Designing an antibody Fv against [ribosomal protein bS18]-alanine N-acetyltransferase from Synechococcales

Target sequence: MVTGPAPLSLSDLAACLQLDQQALGGLWTESQWRTELQEASRPGVGLWQGEALVAMACGWLILDELHITVVAVDPQWRRLGLGQQVLAALLAEARGRAASRATLEVATGNGAARGLYARFGFRDAGIRRGYYRSGEDALIQWLDLRT

Starting heavy and light chains, each numbered sequentially: VH: EVQLQESGPSLVKPSQTLSLTCSVTGDSVTKRVWSWIRKFPGNKLEYMGYISADGYTVYHPSLKSRISITRDTSKNQYYLQLNSVTTEDTATYYCARSSLDYWGQGTSVTVSS VL: DIVLTQSPATLSVTPGDSVSLSCRASQSVIFRLHWYQQKSHESPRLLIKYTSELASGIPSRFSGSGSGTDFTLSINSVETEDFGMYFCQQLFSQTLTFGGGTKLEIK

This is the structural model for those sequences.
Amino acid sequence: MVTGPAPLSLSDLAACLQLDQQALGGLWTESQWRTELQEASRPGVGLWQGEALVAMACGWLILDELHITVVAVDPQWRRLGLGQQVLAALLAEARGRAASRATLEVATGNGAARGLYARFGFRDAGIRRGYYRSGEDALIQWLDLRT
Amino acid sequence: EVQLQESGPSLVKPSQTLSLTCSVTGDSVTKRVWSWIRKFPGNKLEYMGYISADGYTVYHPSLKSRISITRDTSKNQYYLQLNSVTTEDTATYYCARSSLDYWGQGTSVTVSS
Amino acid sequence: DIVLTQSPATLSVTPGDSVSLSCRASQSVIFRLHWYQQKSHESPRLLIKYTSELASGIPSRFSGSGSGTDFTLSINSVETEDFGMYFCQQLFSQTLTFGGGTKLEIK
């Protein structure tokens, strides 16, 4: 039974590292995850199957903007709406903290992620050519949080 | 219409604490992010920090040991406290909303013995 | 800290000229860069959000462009009320920083 969404905290460090490795190939180091989980301006939410973290969403609040940095779902738990649930919870927290806009970057070829973001009403704001180390382009998207 | 107004002393002695007030009308200190910015002689701007709608604070690292931003929701005000000031803290201090779309008029503070 | 370097430091022009002001970041800020105007004895005024989005009430003669590390504020046909200081500001990192400014003055 999946539980949450619930705020991530430093006690979730090992779980975040594990999910990061499994879903994202190790986006951040342990030191970077420790900072993410300790800073009040860096909200994160998770979904749990028992003691296993199966989905998470994280962002940085800079002034009144949420910069979404992570949306990750355990590969064995994909296509069950968990990405939508954690993203919805992250956006709700940002709204409660007076964020007026959310932004993200997504690879132009990542149809699954782009489909998810479209359901929330994210709109295109530009393309960064060669943004990723691989040379892939990033689509930059915005969501107005005030309405 | 949203309006912000800074108030506080224009002269502070070195080693003392600078305390400024921002009075907000037309909006709520619990519904936005509220900032302090200062402008030094020579036209250099420094972003000092902010208080979020929930009351969390974020400070410029160079000020973190001596800055405090707080608020009083009943008065719809938020505050800057800067400890252990030196002449290097002489500046015009501004309060501002969220995306820096509304600024106060600024208040000039001189740190001098 | 992300350092923003504005050039030129001073730009002397005649009303009607078109001008471009440069802001260069020490590392990529993607599109998260704002521009402000500050006239003498006034508070800063937000001109451009997120590289190119005009703020409310700003005349269309102002425009912004760029990405990554190189950004430009353009003023098409400078008017007498446009003279003053212009600052860029990045919102990419928690340590928000401003550029050193460009003074736009009458020739």

All structures and outcomes here are computed predictions, and none has been confirmed by experiment.

1. What happens with tryptophan in place of heavy-chain Ser35, leucine in place of Tyr50 and valine in place of Tyr56? Result: the mutant ranks far lower than the starting design, which remains the incumbent. Tyr50 lay against target Leu63 and hydrogen-bonded to the target's Leu61 backbone, while Tyr56 covered target Ala40 and Arg97. The mutant has no reliable pose, so lost aromatic packing and crowding by tryptophan are only possible causes.

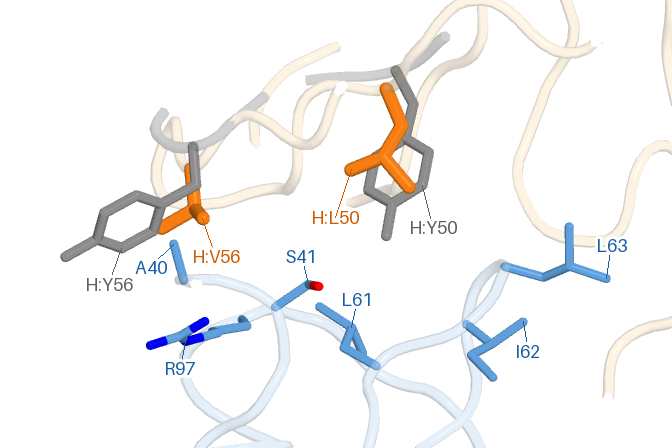
Heavy-chain Val56 and Leu50 near target Ala40, Leu63 and Arg97, with old side chains gray, new ones orange and target residues blue. Here and below, any dashes link polar atoms that lie close in one sampled model; the description keeps to bonds found in a majority of the models.

2. How does the design fare with serine in place of light-chain Ile30, isoleucine in place of Phe31 and lysine in place of Arg32? Result: it ranks higher and becomes the incumbent. Lysine keeps arginine's hydrogen bonds to target His67 and Thr103 but moves the salt bridge from target Glu105 to Glu65. Ile31 still meets target Ile140, while Ser30 gives up most of its predecessor's packing. The new charge pairing may help, though no swap is tested alone.

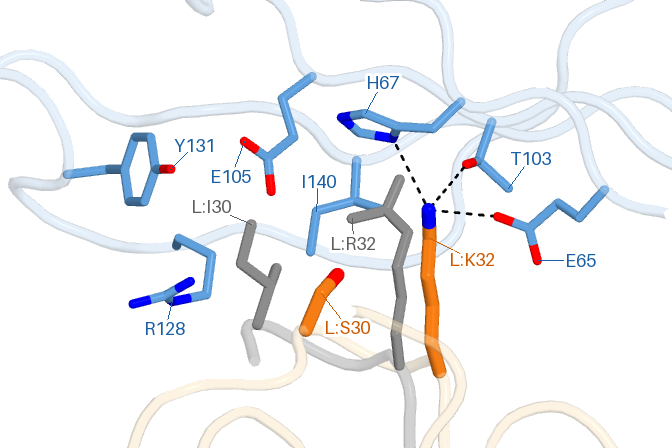
Light-chain Lys32 and Ser30 with target Glu65, His67, Thr103 and Glu105.

3. What about arginine in place of heavy-chain Ser35, with leucine in place of light-chain Glu53 and serine in place of Leu96? Result: this mutant ranks far lower. Leucine cannot reproduce Glu53's salt bridge to target Arg101, and the other swaps put polar groups near the target's hydrophobic Leu63. Either could hurt, but the pose is too uncertain to tell.

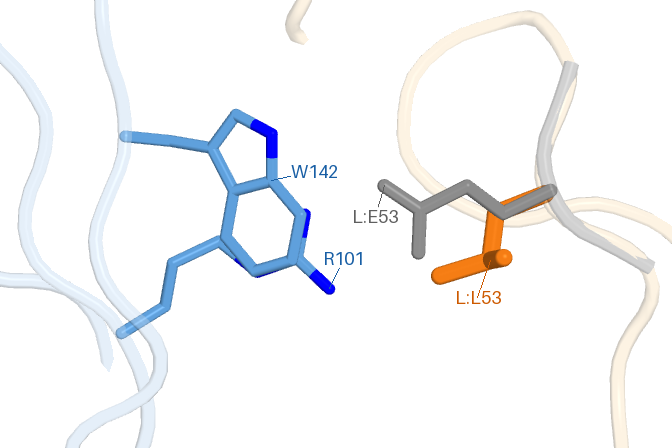
Light-chain Leu53, overlaid on the earlier pose, near target Arg101 and Trp142.

4. What follows from phenylalanine in place of heavy-chain Tyr56 and leucine in place of Ser98, plus glycine in place of light-chain Ser28? Result: the mutant ranks far lower. No dependable pose emerges. Ser98 sat against target Asp64, where leucine may be too bulky, and glycine lacks the hydroxyl that let Ser28 bond to target Arg128.

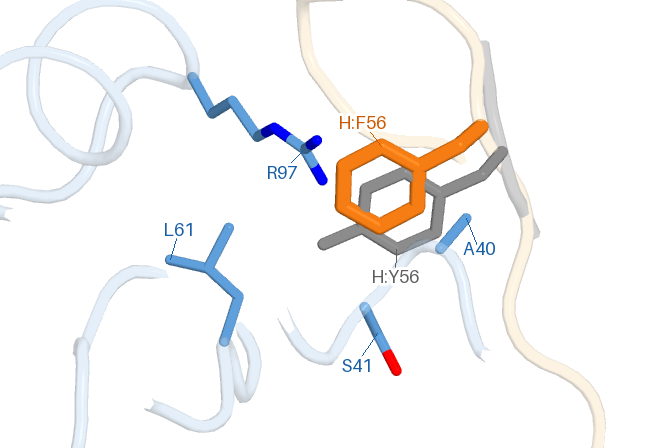
Heavy-chain Phe56 near target Ala40, Ser41 and Arg97.

5. What is the effect of tyrosine in place of heavy-chain Lys31 and leucine in place of Val58, with threonine in place of light-chain Gln94? Result: the ranking is far lower. Neither heavy-chain position makes much contact before or after. Thr94 still touches target Ile62 but loses the hydrogen bond to target Ser41. Light-chain Lys32 also lets go of target Glu65 and Thr103, so the damage may be indirect.

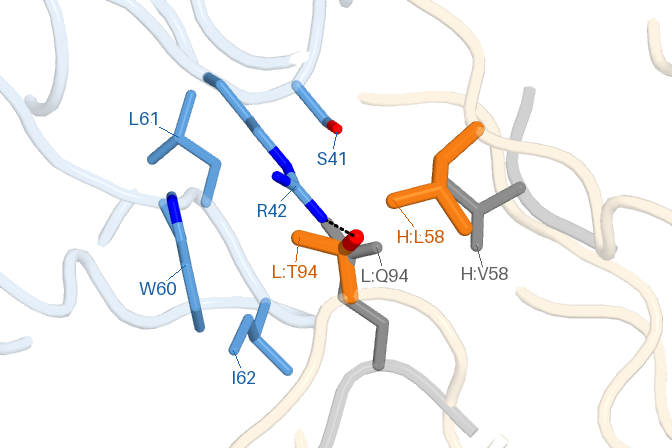
Light-chain Thr94 and heavy-chain Leu58 near target Ser41 and Ile62.

6. How do glutamine in place of light-chain Leu91, alanine in place of Phe92 and leucine in place of Gln94 perform? Result: the mutant ranks higher and takes over as incumbent. Leu91 only grazed the target, whereas Gln91 rests on target Leu63 and hydrogen-bonds to Asp64 and the Ile62 backbone there. Leu94 packs against target Ser41 and Ile62, and position 92 stays marginal. Glutamine's new bonds plausibly contribute, and the old bond to Ser41 appears dispensable.

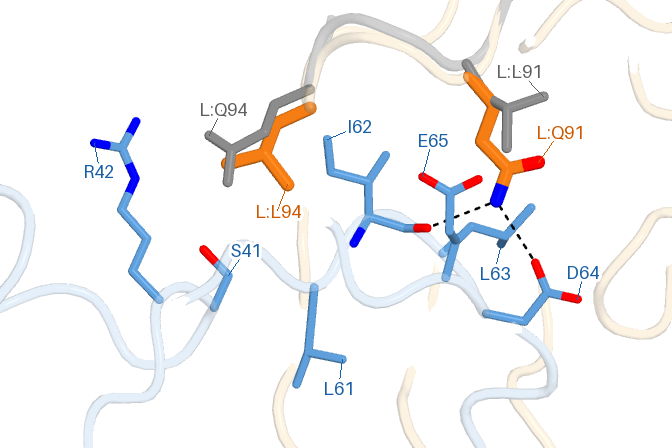
Light-chain Leu94 and Gln91 with target Ser41, Ile62, Leu63 and Asp64.

7. What comes of glutamate in place of heavy-chain Asp54 and histidine in place of Tyr56, with leucine in place of light-chain Lys32? Result: this combination ranks far lower. Glu54 preserves the salt bridge to target Arg97, and His56 keeps target Ala40 but loses Ser41. Leu32 forfeits lysine's bonds to target Glu65, His67 and Thr103, probably the main cost in so polar a site.

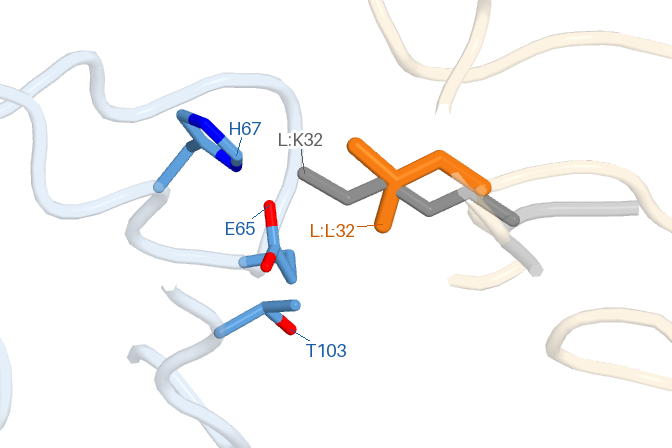
Light-chain Leu32 beside target Glu65, His67 and Thr103.

8. Where does the design stand with methionine in place of heavy-chain Tyr56, alanine in place of Ser98 and aspartate in place of light-chain Glu53? Result: it ranks far lower. Met56 trades target Ser41 for Arg97, and Ala98 shifts from target Asp64 to Leu63. Asp53 keeps the negative charge but loses the salt bridge to target Arg101, suggesting that reach matters.

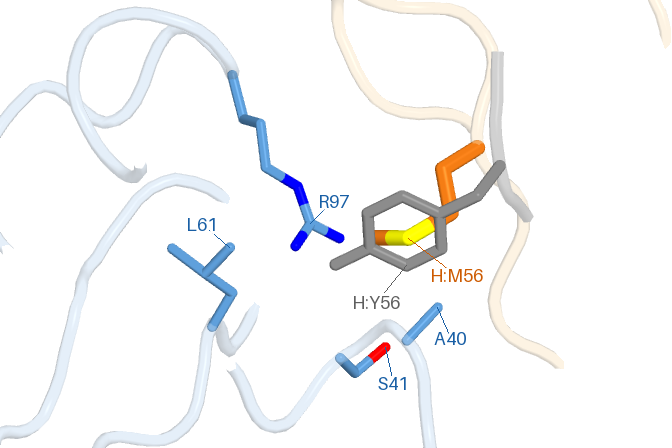
Heavy-chain Met56 near target Ala40, Ser41 and Arg97.

9. What about alanine in place of heavy-chain Ser35 and asparagine in place of Tyr50, with phenylalanine in place of light-chain Ser30? Result: the mutant ranks lower. Position 35 remains peripheral, but Asn50 loses tyrosine's packing and backbone hydrogen bond at target Leu63, a likely cost. Phe30 gains target Arg128 and Ile140, while light-chain Ile31 loses its hold on the latter.

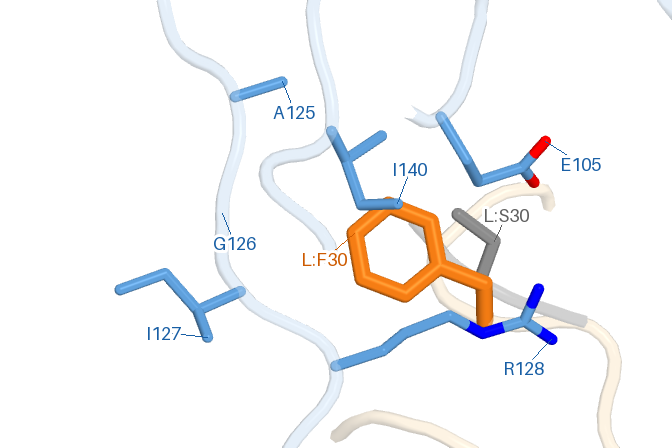
Light-chain Phe30 near target Glu105, Arg128 and Ile140.

10. What happens with phenylalanine in place of heavy-chain Tyr56, plus tyrosine in place of light-chain Ser28 and histidine in place of Tyr50? Result: the mutant ranks about level, and the incumbent stays. Phe56 broadens its packing, Tyr28 leans on target Arg128 instead of hydrogen-bonding, and His50 bonds to target Arg101 as well as Glu65. These gains may offset losses that include light-chain Lys32's salt bridge. Phe56 alone seems unlikely to explain the fourth mutant.

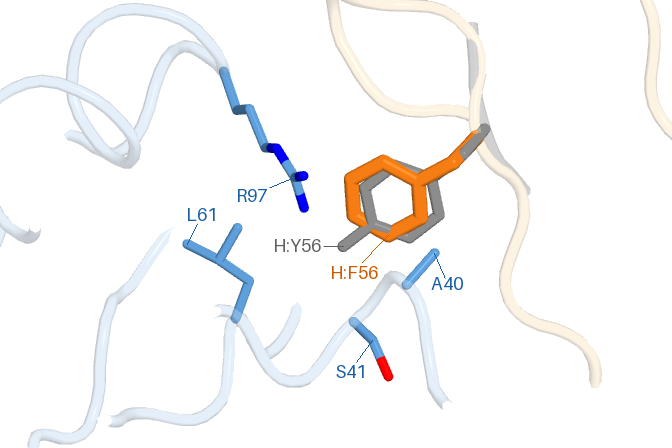
Heavy-chain Phe56 with target Ala40, Ser41, Leu61 and Arg97.

11. How does the design respond to glycine in place of heavy-chain Lys31, alanine in place of Arg32 and glycine in place of Ala53? Result: it ranks higher and is the new incumbent. Ala53 merely touched target Arg97, whereas Gly53 forms a backbone-to-backbone hydrogen bond with it. Positions 31 and 32 still only brush target Ala98. A closer backbone approach and less positive charge near the target's arginines could both help.

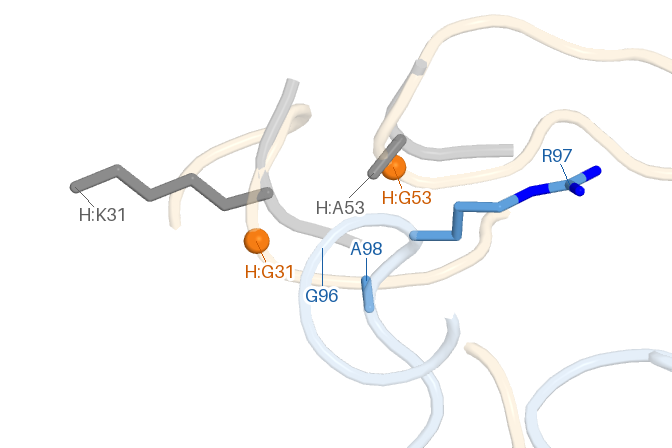
Heavy-chain Gly53 and Gly31 near target Gly96, Arg97 and Ala98.

12. What is the effect of glycine in place of heavy-chain Ser98, with asparagine in place of light-chain Ser93 and valine in place of Leu96? Result: the mutant ranks far lower. Gly98 loses the packing on target Asp64, and position 93 stays marginal. Val96 still meets target Leu63, but heavy-chain Tyr50's bond moves from that residue's backbone to target Leu61, and light-chain Gln91 releases target Asp64. Smaller side chains may unsettle this target loop's fit.

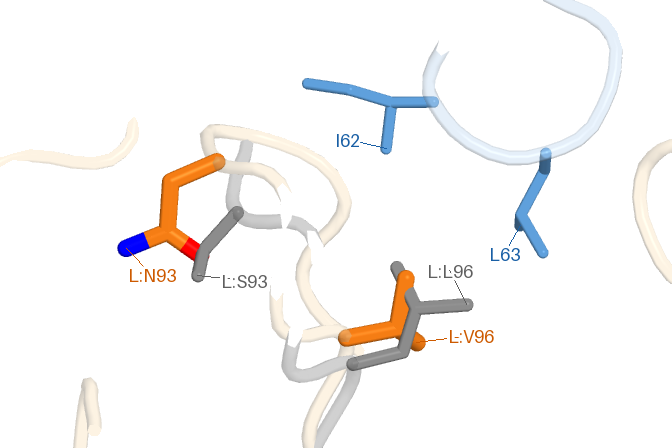
Light-chain Val96 and Asn93 near target Ile62 and Leu63.

13. What follows from aspartate in place of heavy-chain Val58, glycine in place of Ser98 and valine in place of light-chain Leu96? Result: this mutant ranks lower. Asp58 gains contact with target Ser41, but heavy-chain Asp54 loses its salt bridge to target Arg97. With Gly98 and Val96 paired again, heavy-chain Tyr50 once more loses its bond to target Leu63.

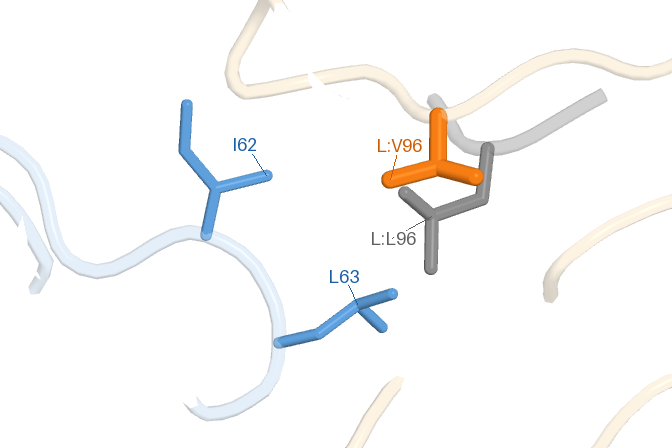
Light-chain Val96 beside target Ile62 and Leu63.

14. How do threonine in place of heavy-chain Tyr56, glycine in place of Ser98 and asparagine in place of light-chain Ser93 fare? Result: the ranking is essentially unchanged, and the incumbent stays. Thr56 and Gly98 give up packing on target Ala40, Ser41 and Asp64 at little apparent cost. The twelfth mutant shares Gly98 and Asn93, which casts suspicion on its light-chain Val96, although position 56 also differs.

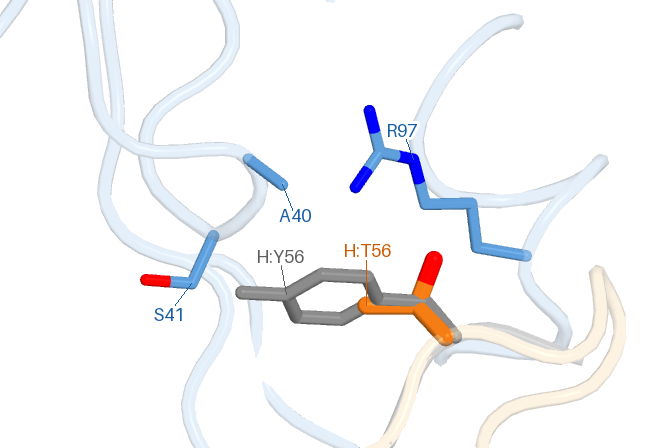
Heavy-chain Thr56 near target Ala40, Ser41 and Arg97.

15. What about tryptophan in place of heavy-chain Tyr56, alanine in place of Ser98 and tryptophan in place of light-chain Ser30? Result: the mutant ranks far lower. Trp56 loses target Ser41, and Ala98 adds target Leu63. Like phenylalanine earlier, Trp30 meets target Arg128 and Ile140 while light-chain Ile31 loses its contact. These modest changes do not explain so large a drop.

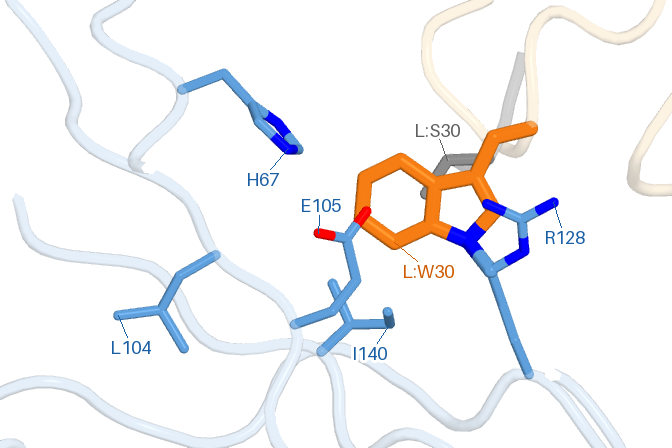
Light-chain Trp30 near target Glu105, Arg128 and Ile140.

16. What comes of serine in place of heavy-chain Gly31 and phenylalanine in place of Ser98, with isoleucine in place of light-chain Lys32? Result: it ranks far lower. The binder adopts a different pose, with Ser31 on target Trp142, Phe98 on target Asp124, and Ile32 on target Gly109, Gly111 and Arg114. Losing lysine's polar bonds and adding bulk beside target Asp64 may both disfavor the original site.

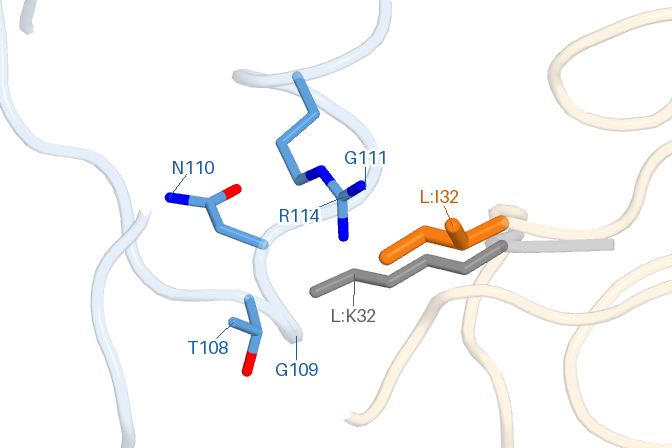
Light-chain Ile32 near target Gly109, Gly111 and Arg114, with the earlier binder overlaid on the mutant's pose.

17. What happens with glycine in place of heavy-chain Ser98, plus histidine in place of light-chain Lys32 and valine in place of Leu96? Result: the mutant ranks lower. His32 touches target His67 and Thr103 without lysine's hydrogen bonds or its salt bridge to target Glu65. The bonds from heavy-chain Tyr50 to target Leu63 and light-chain Gln91 to target Asp64 also vanish, so the blame may be shared.

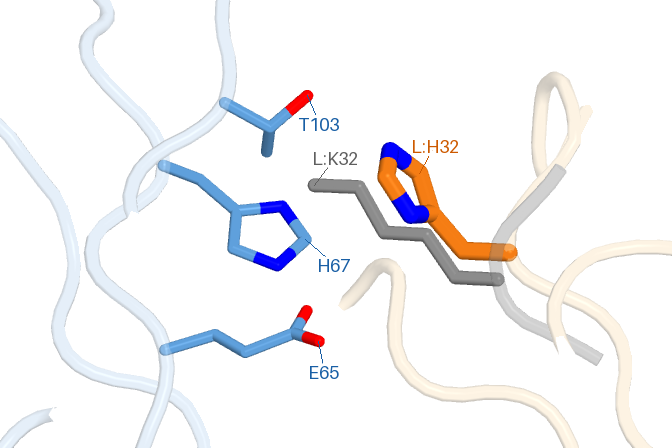
Light-chain His32 with target Glu65, His67 and Thr103.

The best design is the eleventh mutant, which carries the swaps of the second and sixth as well. It ranks far higher than the start, and its predicted interface is confident.

Final sequences: VH: EVQLQESGPSLVKPSQTLSLTCSVTGDSVTGAVWSWIRKFPGNKLEYMGYISGDGYTVYHPSLKSRISITRDTSKNQYYLQLNSVTTEDTATYYCARSSLDYWGQGTSVTVSS VL: DIVLTQSPATLSVTPGDSVSLSCRASQSVSIKLHWYQQKSHESPRLLIKYTSELASGIPSRFSGSGSGTDFTLSINSVETEDFGMYFCQQQASLTLTFGGGTKLEIK

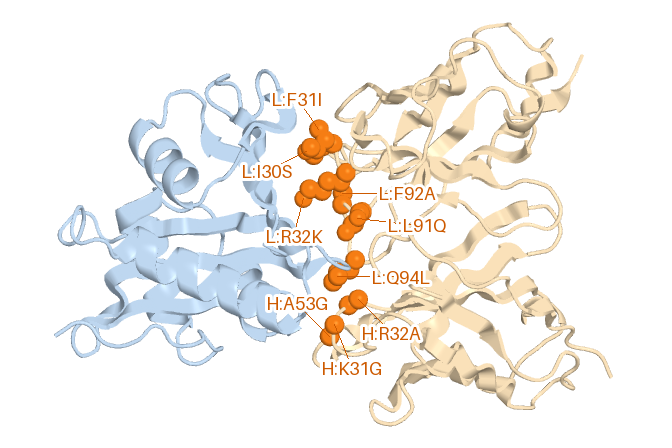
The final complex, with the target pale blue, the binder pale orange and side chains that differ from the start as orange spheres.

The predictions favor a binder that encloses target Leu63 with heavy-chain Val33, Tyr47 and Tyr50 and a full-length leucine at light-chain 96. Light-chain Gln91 supplies hydrogen bonds to the same stretch of target, and Leu94 covers target Ile62. The polar patch of target Glu65, His67 and Thr103 suits a long, positive hydrogen-bond donor, as in light-chain Lys32. Target Arg101 pairs with light-chain Glu53, and target Arg97 with heavy-chain Asp54 and the backbone of Gly53.

Heavy-chain 56 appears more tolerant, while small residues are favored at heavy-chain 31, 32 and 98. The predictions argue against hydrophobic residues at light-chain 32, large rings at light-chain 30, shortening light-chain 53 or 96, and removing heavy-chain Tyr50. Because every swap came in a group, each of these preferences is an inference.